# Reshaping a minibinder against phosphinothricin acetyltransferase

The surface covered on this target, a phosphinothricin acetyltransferase from a Bacteroidota bacterium, was the exposed side of a helix and the strand beside it. A 66-residue minibinder lay across both, using its first helix.

Target sequence: MSSIQIREAQVSDAGPITNIYNYYIRETILTFDLDEIGISDFEKKIPTIQKSYPFIVATQNNRVIGYAYASQWKTKAAYKHTAETTIYMNPDDRSKGTGLRLYNALLSSMPLYDLVTAIGGITIPNEASIKLHKKLGFHKVAEFKKVGFKFDEWIDVEYWQKHVG

Starting binder: SRRMTMDELRAAIDNNTAILAALEHKQEALAGSGDRAKQRQVALMISATRLKIQSAKEELERQERQ

At one end, binder Asp14 formed a salt bridge with target Arg101. In the middle, binder Asn15, Ala18, Ile19, Ala22 and Leu23 covered target Ala105, Ser108, Leu112 and Tyr113. At the other end, binder His25 hydrogen-bonded to target Glu8.

All structures and outcomes here were computed, and none came from an experiment. Each trial made replacements in the current lead, initially the starting binder, and was judged against it.

## Trial 1: H25V and K26V

H25V with K26V was predicted to destabilize the complex greatly, and no reliable binding mode emerged. Valine could not reproduce the hydrogen bond from binder His25 to target Glu8. Binder Lys26 had only grazed the target, making position 25 the likelier cause.

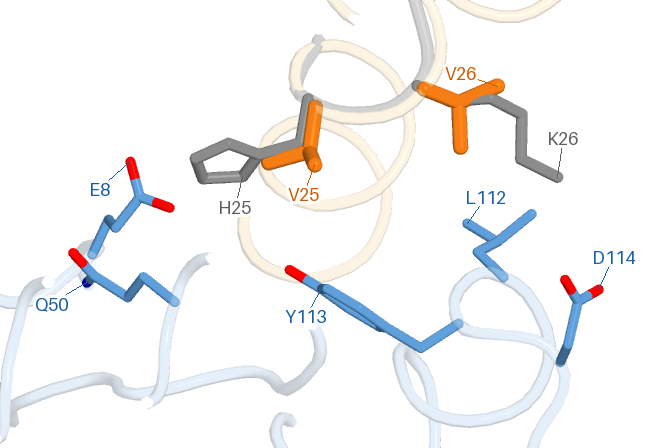
H25V and K26V overlaid on the earlier pose near target Glu8, Leu112 and Asp114, with old side chains gray, new ones orange and target residues blue. Each close-up shows one of several predicted models, with close polar atoms joined by dashes; the description keeps to bonds found in a majority of the models.

## Trial 2: I19T and M45Q

I19T and M45Q brought a large predicted loss, leaving the binder's placement uncertain. Binder Ile19 had rested against target Ser108 and Leu112, whereas Met45, on the second helix, hardly reached Leu112. Smaller, more polar threonine probably covered this patch poorly.

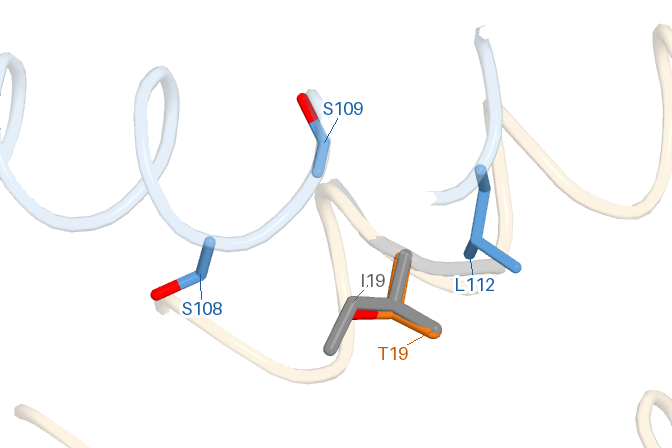
I19T beside target Ser108, Ser109 and Leu112.

## Trial 3: N15S and L23H

The calculation strongly disfavored N15S with L23H. Binder Ser15 traded asparagine's hydrogen bond to the backbone of target Ala105 for bonds to Asn104 and Ser108. Binder His23 still met target Leu112, but a polar ring may have suited that hydrophobic neighbour less than leucine had.

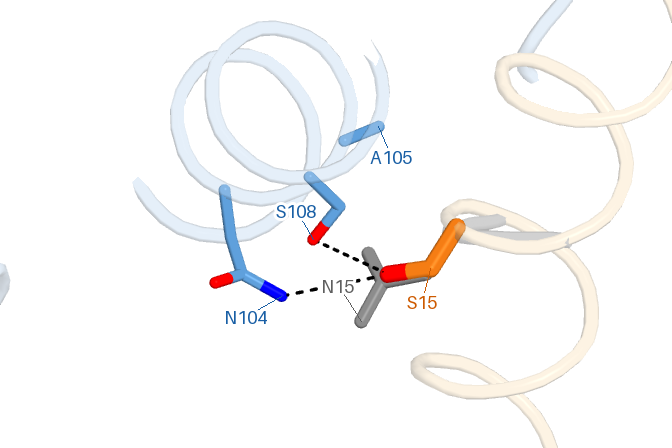
N15S with target Asn104, Ala105 and Ser108.

## Trial 4: D14N and I19A

With D14N and I19A, computed binding fell sharply, and no dependable structure resulted. Asparagine lacked the charge that paired binder Asp14 with target Arg101, while alanine removed most of the side chain touching target Leu112. Either could have been responsible.

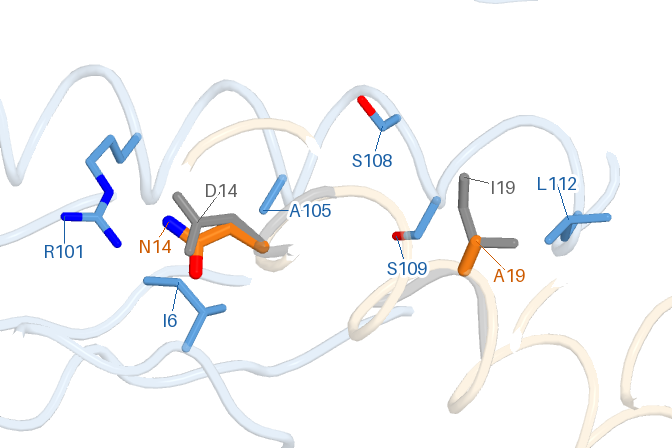
D14N and I19A superimposed on the earlier pose near target Arg101, Ser108 and Leu112.

## Trial 5: R10K and A21S

R10K and A21S left predicted binding essentially unchanged and were not kept. Binder Arg10 had pressed against the like-charged target Arg101; lysine, still positive, only brushed it. Binder Ser21 touched target Glu8 as alanine had.

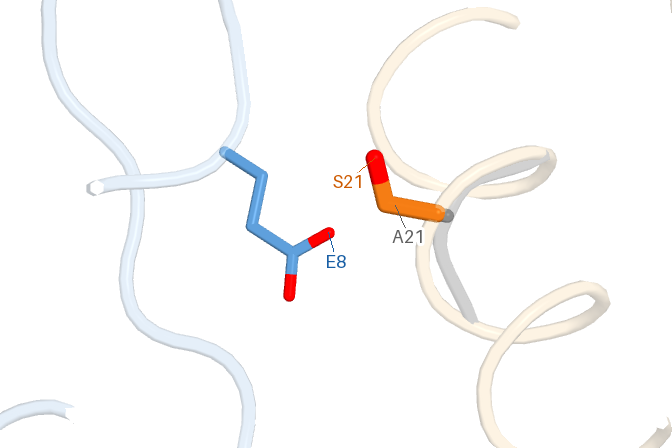
A21S next to target Glu8.

## Trial 6: D14Y, A18H and A22Q

D14Y, A18H and A22Q together produced a large predicted loss, with no trustworthy pose. Tyrosine removed the charge facing target Arg101. Binder Ala18 had sat against target Ala105, and Ala22 against Leu112 and Tyr113, so longer side chains may have held the helices apart.

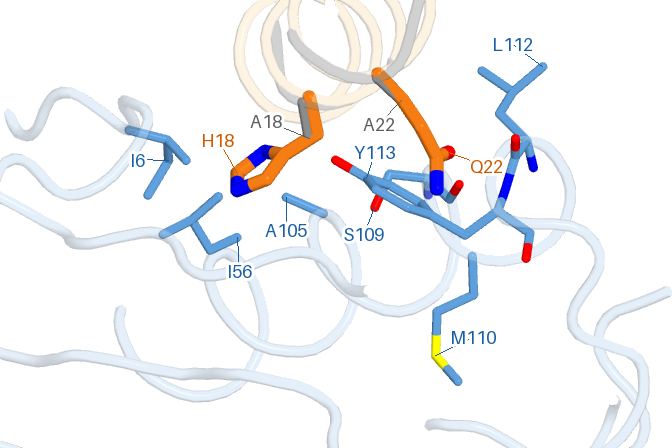
A22Q and A18H placed on the earlier pose near target Ala105, Leu112 and Tyr113.

## Trial 7: R10Y and H25R

R10Y with H25R was predicted to stabilize the complex, and this variant became the current lead. Binder Tyr10 kept contact with target Arg101 without a competing positive charge. Binder Arg25 replaced histidine's hydrogen bond to target Glu8 with a salt bridge and also hydrogen-bonded to target Gln50. Both changes made electrostatic sense, though their contributions were not separated.

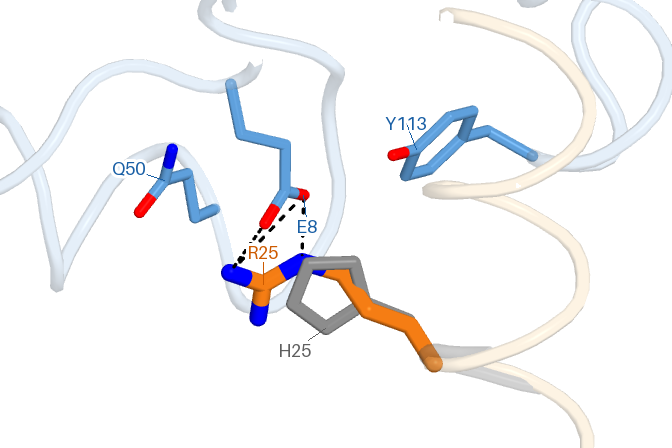
H25R with target Glu8, Gln50 and Tyr113.

## Trial 8: M6I and A11S

M6I and A11S made no appreciable difference to computed binding and were dropped. Neither binder position held a persistent contact with the target, before or after.

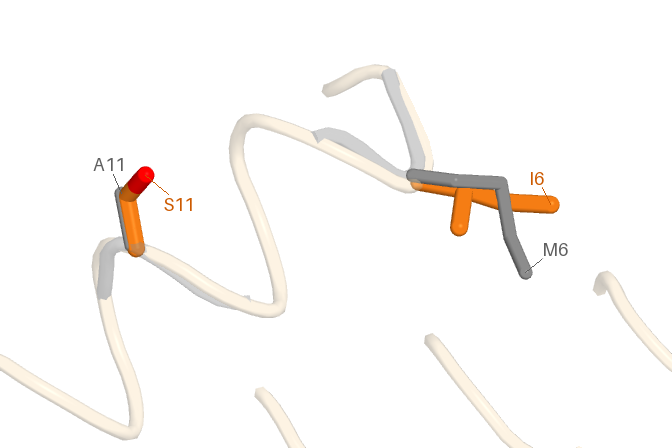
M6I and A11S, with no target residue near enough to draw.

## Trial 9: D14F and A21N

D14F with A21N was heavily disfavored by the calculation, which could not place the binder reliably. Phenylalanine offered target Arg101 no negative charge. Since binder position 21, beside target Glu8, had already tolerated polar serine, the missing salt bridge seemed the stronger suspect.

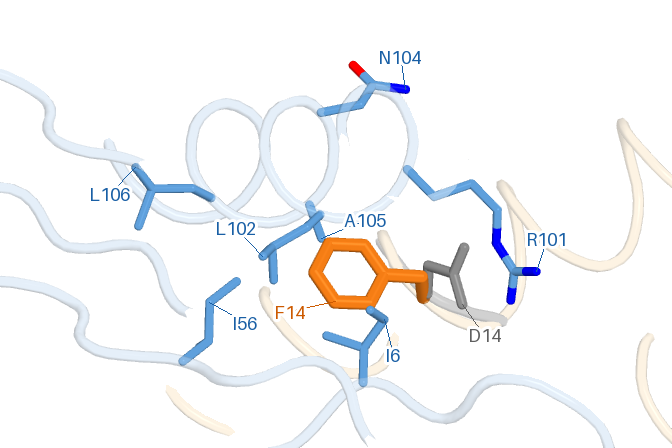
D14F overlaid on the earlier pose near target Ile6, Arg101 and Ala105.

## Trial 10: Y10W and A22N

Computed binding dropped steeply with Y10W and A22N, and the arrangement became uncertain. Tryptophan enlarged the ring facing target Arg101, while asparagine put a polar group where binder Ala22 had nestled against target Leu112 and Tyr113. Crowding at either site was plausible.

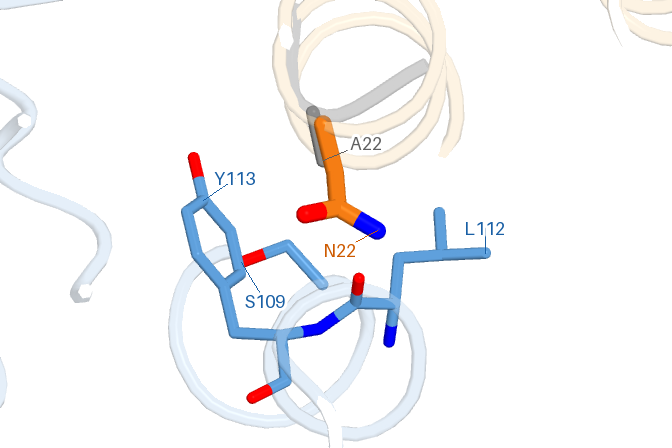
A22N superimposed on the earlier pose beside target Ser109, Leu112 and Tyr113.

## Trial 11: N15I and A18V

N15I and A18V gave a predicted loss. In the current lead, binder Asn15 hydrogen-bonded to target Ser108 and the Ala105 backbone; isoleucine merely touched Ser108. Binder Val18 met target Ile56 and Ser109 instead of Ala105, and binder Ile19 lost Ser108, suggesting that the branched side chains disturbed the fit.

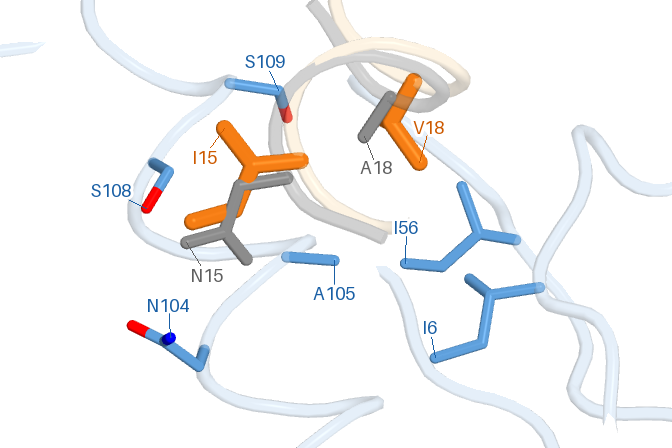
N15I and A18V among target Ile56, Ala105, Ser108 and Ser109.

## Trial 12: N15Q, A21D and L23G

The combination of N15Q, A21D and L23G was predicted to destabilize the complex. Binder Gln15 touched target Asn104 and Ser108 without asparagine's hydrogen bonds, and binder Asp21 brought negative charge close to target Glu8. Glycine at 23 scarcely reached target Leu112, which also lost contact with binder Ile19.

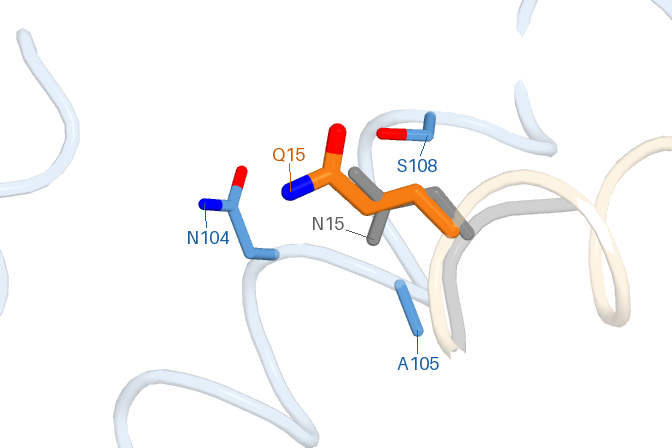
N15Q beside target Asn104, Ala105 and Ser108.

## Trial 13: N15M and A21H

Computed binding went down with N15M and A21H. Binder Met15 lay against target Asn104 and Ser108 without hydrogen bonding, while binder His21 retained contact with target Glu8. A longer side chain at 15 apparently added little, although histidine may have shared the cost.

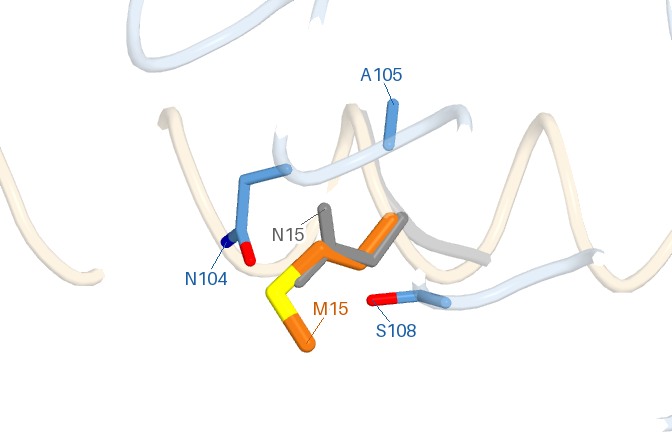
N15M with target Asn104, Ala105 and Ser108.

## Trial 14: N15H, A22Q and K26L

N15H, A22Q and K26L caused a large predicted loss, and no convincing pose was found. Histidine and glutamine added bulk at binder positions already close to the target helix, by Ser108 and Leu112 respectively. Binder Lys26 had been marginal, so crowding at the other two sites seemed more likely.

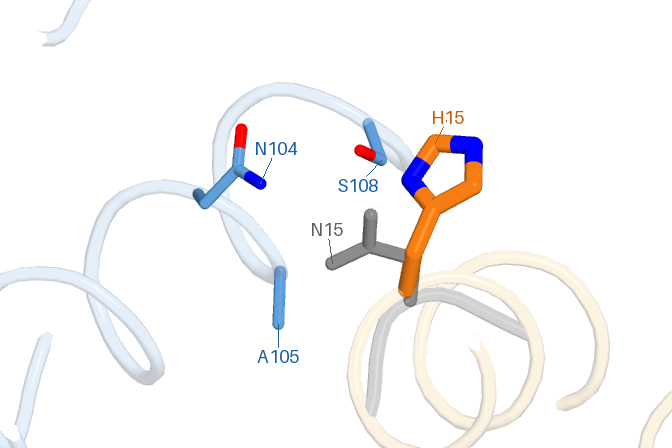
N15H laid over the earlier pose near target Asn104, Ala105 and Ser108.

## Trial 15: N15S, I19S and A21L

The calculation strongly disfavored N15S, I19S and A21L. Binder Ser15 again hydrogen-bonded to target Asn104 and Ser108, and binder Leu21 extended its contact from target Glu8 to Arg7. Binder Ser19, however, only skimmed target Ser108 and Leu112, and losing isoleucine's hydrophobic cover may have outweighed the additions.

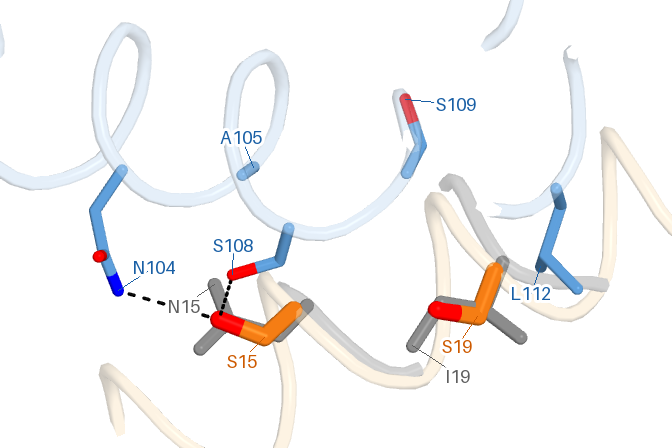
N15S and I19S along target Asn104, Ser108 and Leu112.

## Trial 16: A21I and S55T

A21I with S55T gave a predicted gain and was carried into the current lead. Binder Ile21 reached target Arg7 as well as Glu8, plausibly using their aliphatic portions as a nonpolar surface. Binder Arg25 also gained a hydrogen bond to the backbone of target Gln50. Position 55, on the second helix, stayed clear of the target, making isoleucine the likelier contributor.

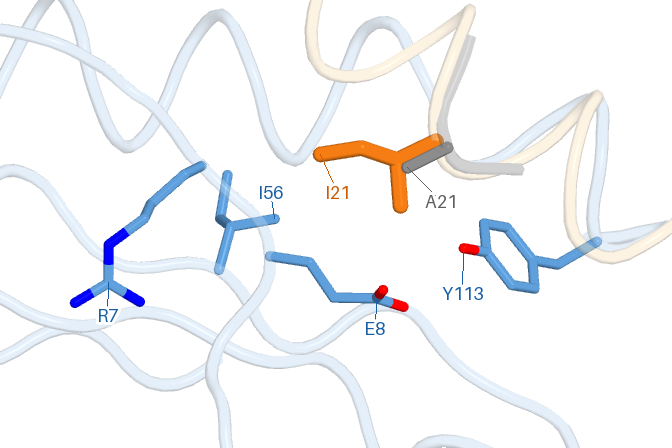
A21I with target Arg7, Glu8, Ile56 and Tyr113.

## Trial 17: T17V and E24Q

Computed binding held about level with T17V and E24Q, so neither was retained. Binder Val17 grazed target Ile6 as the similarly shaped threonine had, and position 24 made no lasting contact. Binder Tyr10 and Glu64 newly touched target Met1, without evident benefit.

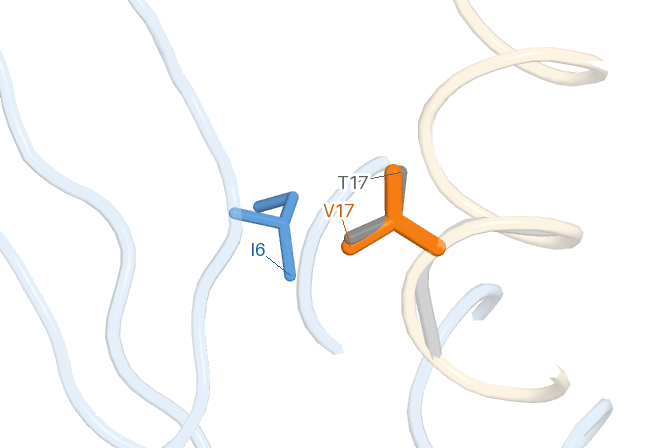
T17V next to target Ile6.

## Trial 18: D14I, I19G and R25L

D14I, I19G and R25L were predicted to destabilize the complex severely, leaving no reliable model of it. They removed the binder's charged partners for target Arg101 and Glu8, along with a central side chain against Leu112. Glycine may also have weakened the binder helix.

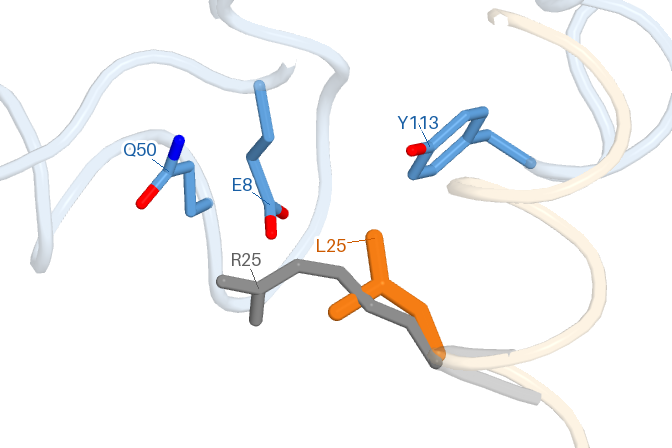
R25L overlaid on the earlier pose near target Glu8, Gln50 and Tyr113.

## Trial 19: A11L, N15A and Q41E

A11L, N15A and Q41E were favored by the calculation, and all were kept. Binder Leu11 reached target Leu100, Arg101 and Asn104, where alanine had made no stable contact. Binder Ala15 gave up asparagine's hydrogen bonding and only lightly met the target helix, while position 41 remained outside the interface. New hydrophobic contact probably drove the gain, and hydrogen bonds from position 15 were evidently dispensable in this combination.

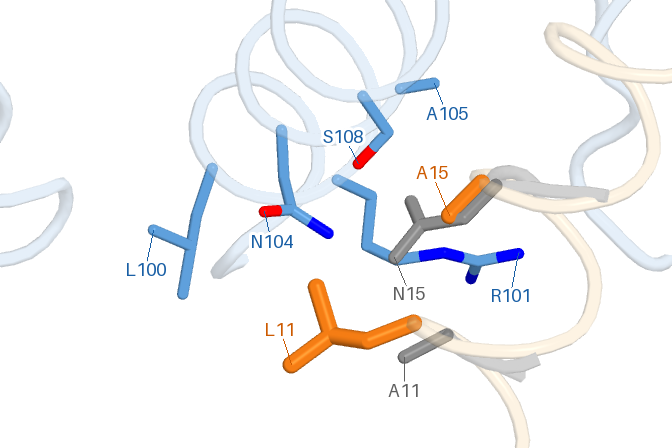
N15A and A11L beside target Leu100, Arg101, Asn104 and Ser108.

## The final design and what the target prefers

The best design combined R10Y, A11L, N15A, A21I, H25R, Q41E and S55T. Its predicted binding was far better than the starting binder's, and its interface was modelled with confidence.

Final binder: SRRMTMDELYLAIDANTAILIALERKQEALAGSGDRAKQREVALMISATRLKIQTAKEELERQERQ

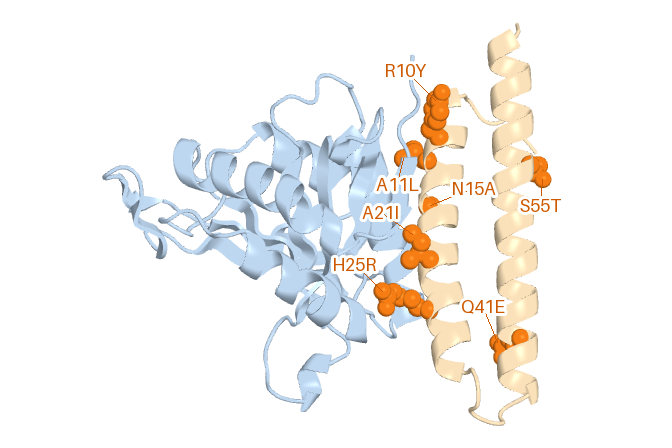
The whole final complex, with the target pale blue, the binder pale orange and side chains differing from the start as orange spheres.

Because replacements always came in groups, individual preferences remain inferences. The predictions favor complementary charges at both ends of the binder's contact helix: Asp14 for target Arg101, and Arg25 for target Glu8, with hydrogen bonds to Gln50. Uncharged Tyr10 also suits Arg101.

They favor hydrophobic side chains along that helix: binder Leu11 against target Leu100, Arg101 and Asn104; Ile19 and Leu23 against Leu112; and Ile21 across Arg7 and Glu8. Where the helices approach closely, they favor alanine at binder positions 18 and 22, and alanine or asparagine at 15.

The changes to avoid, on these predictions, are removing the charge at binder position 14, shrinking 19, adding bulk at 15, 18 or 22, and placing an acid at 21 or an aliphatic side chain at 25, both of which face target Glu8.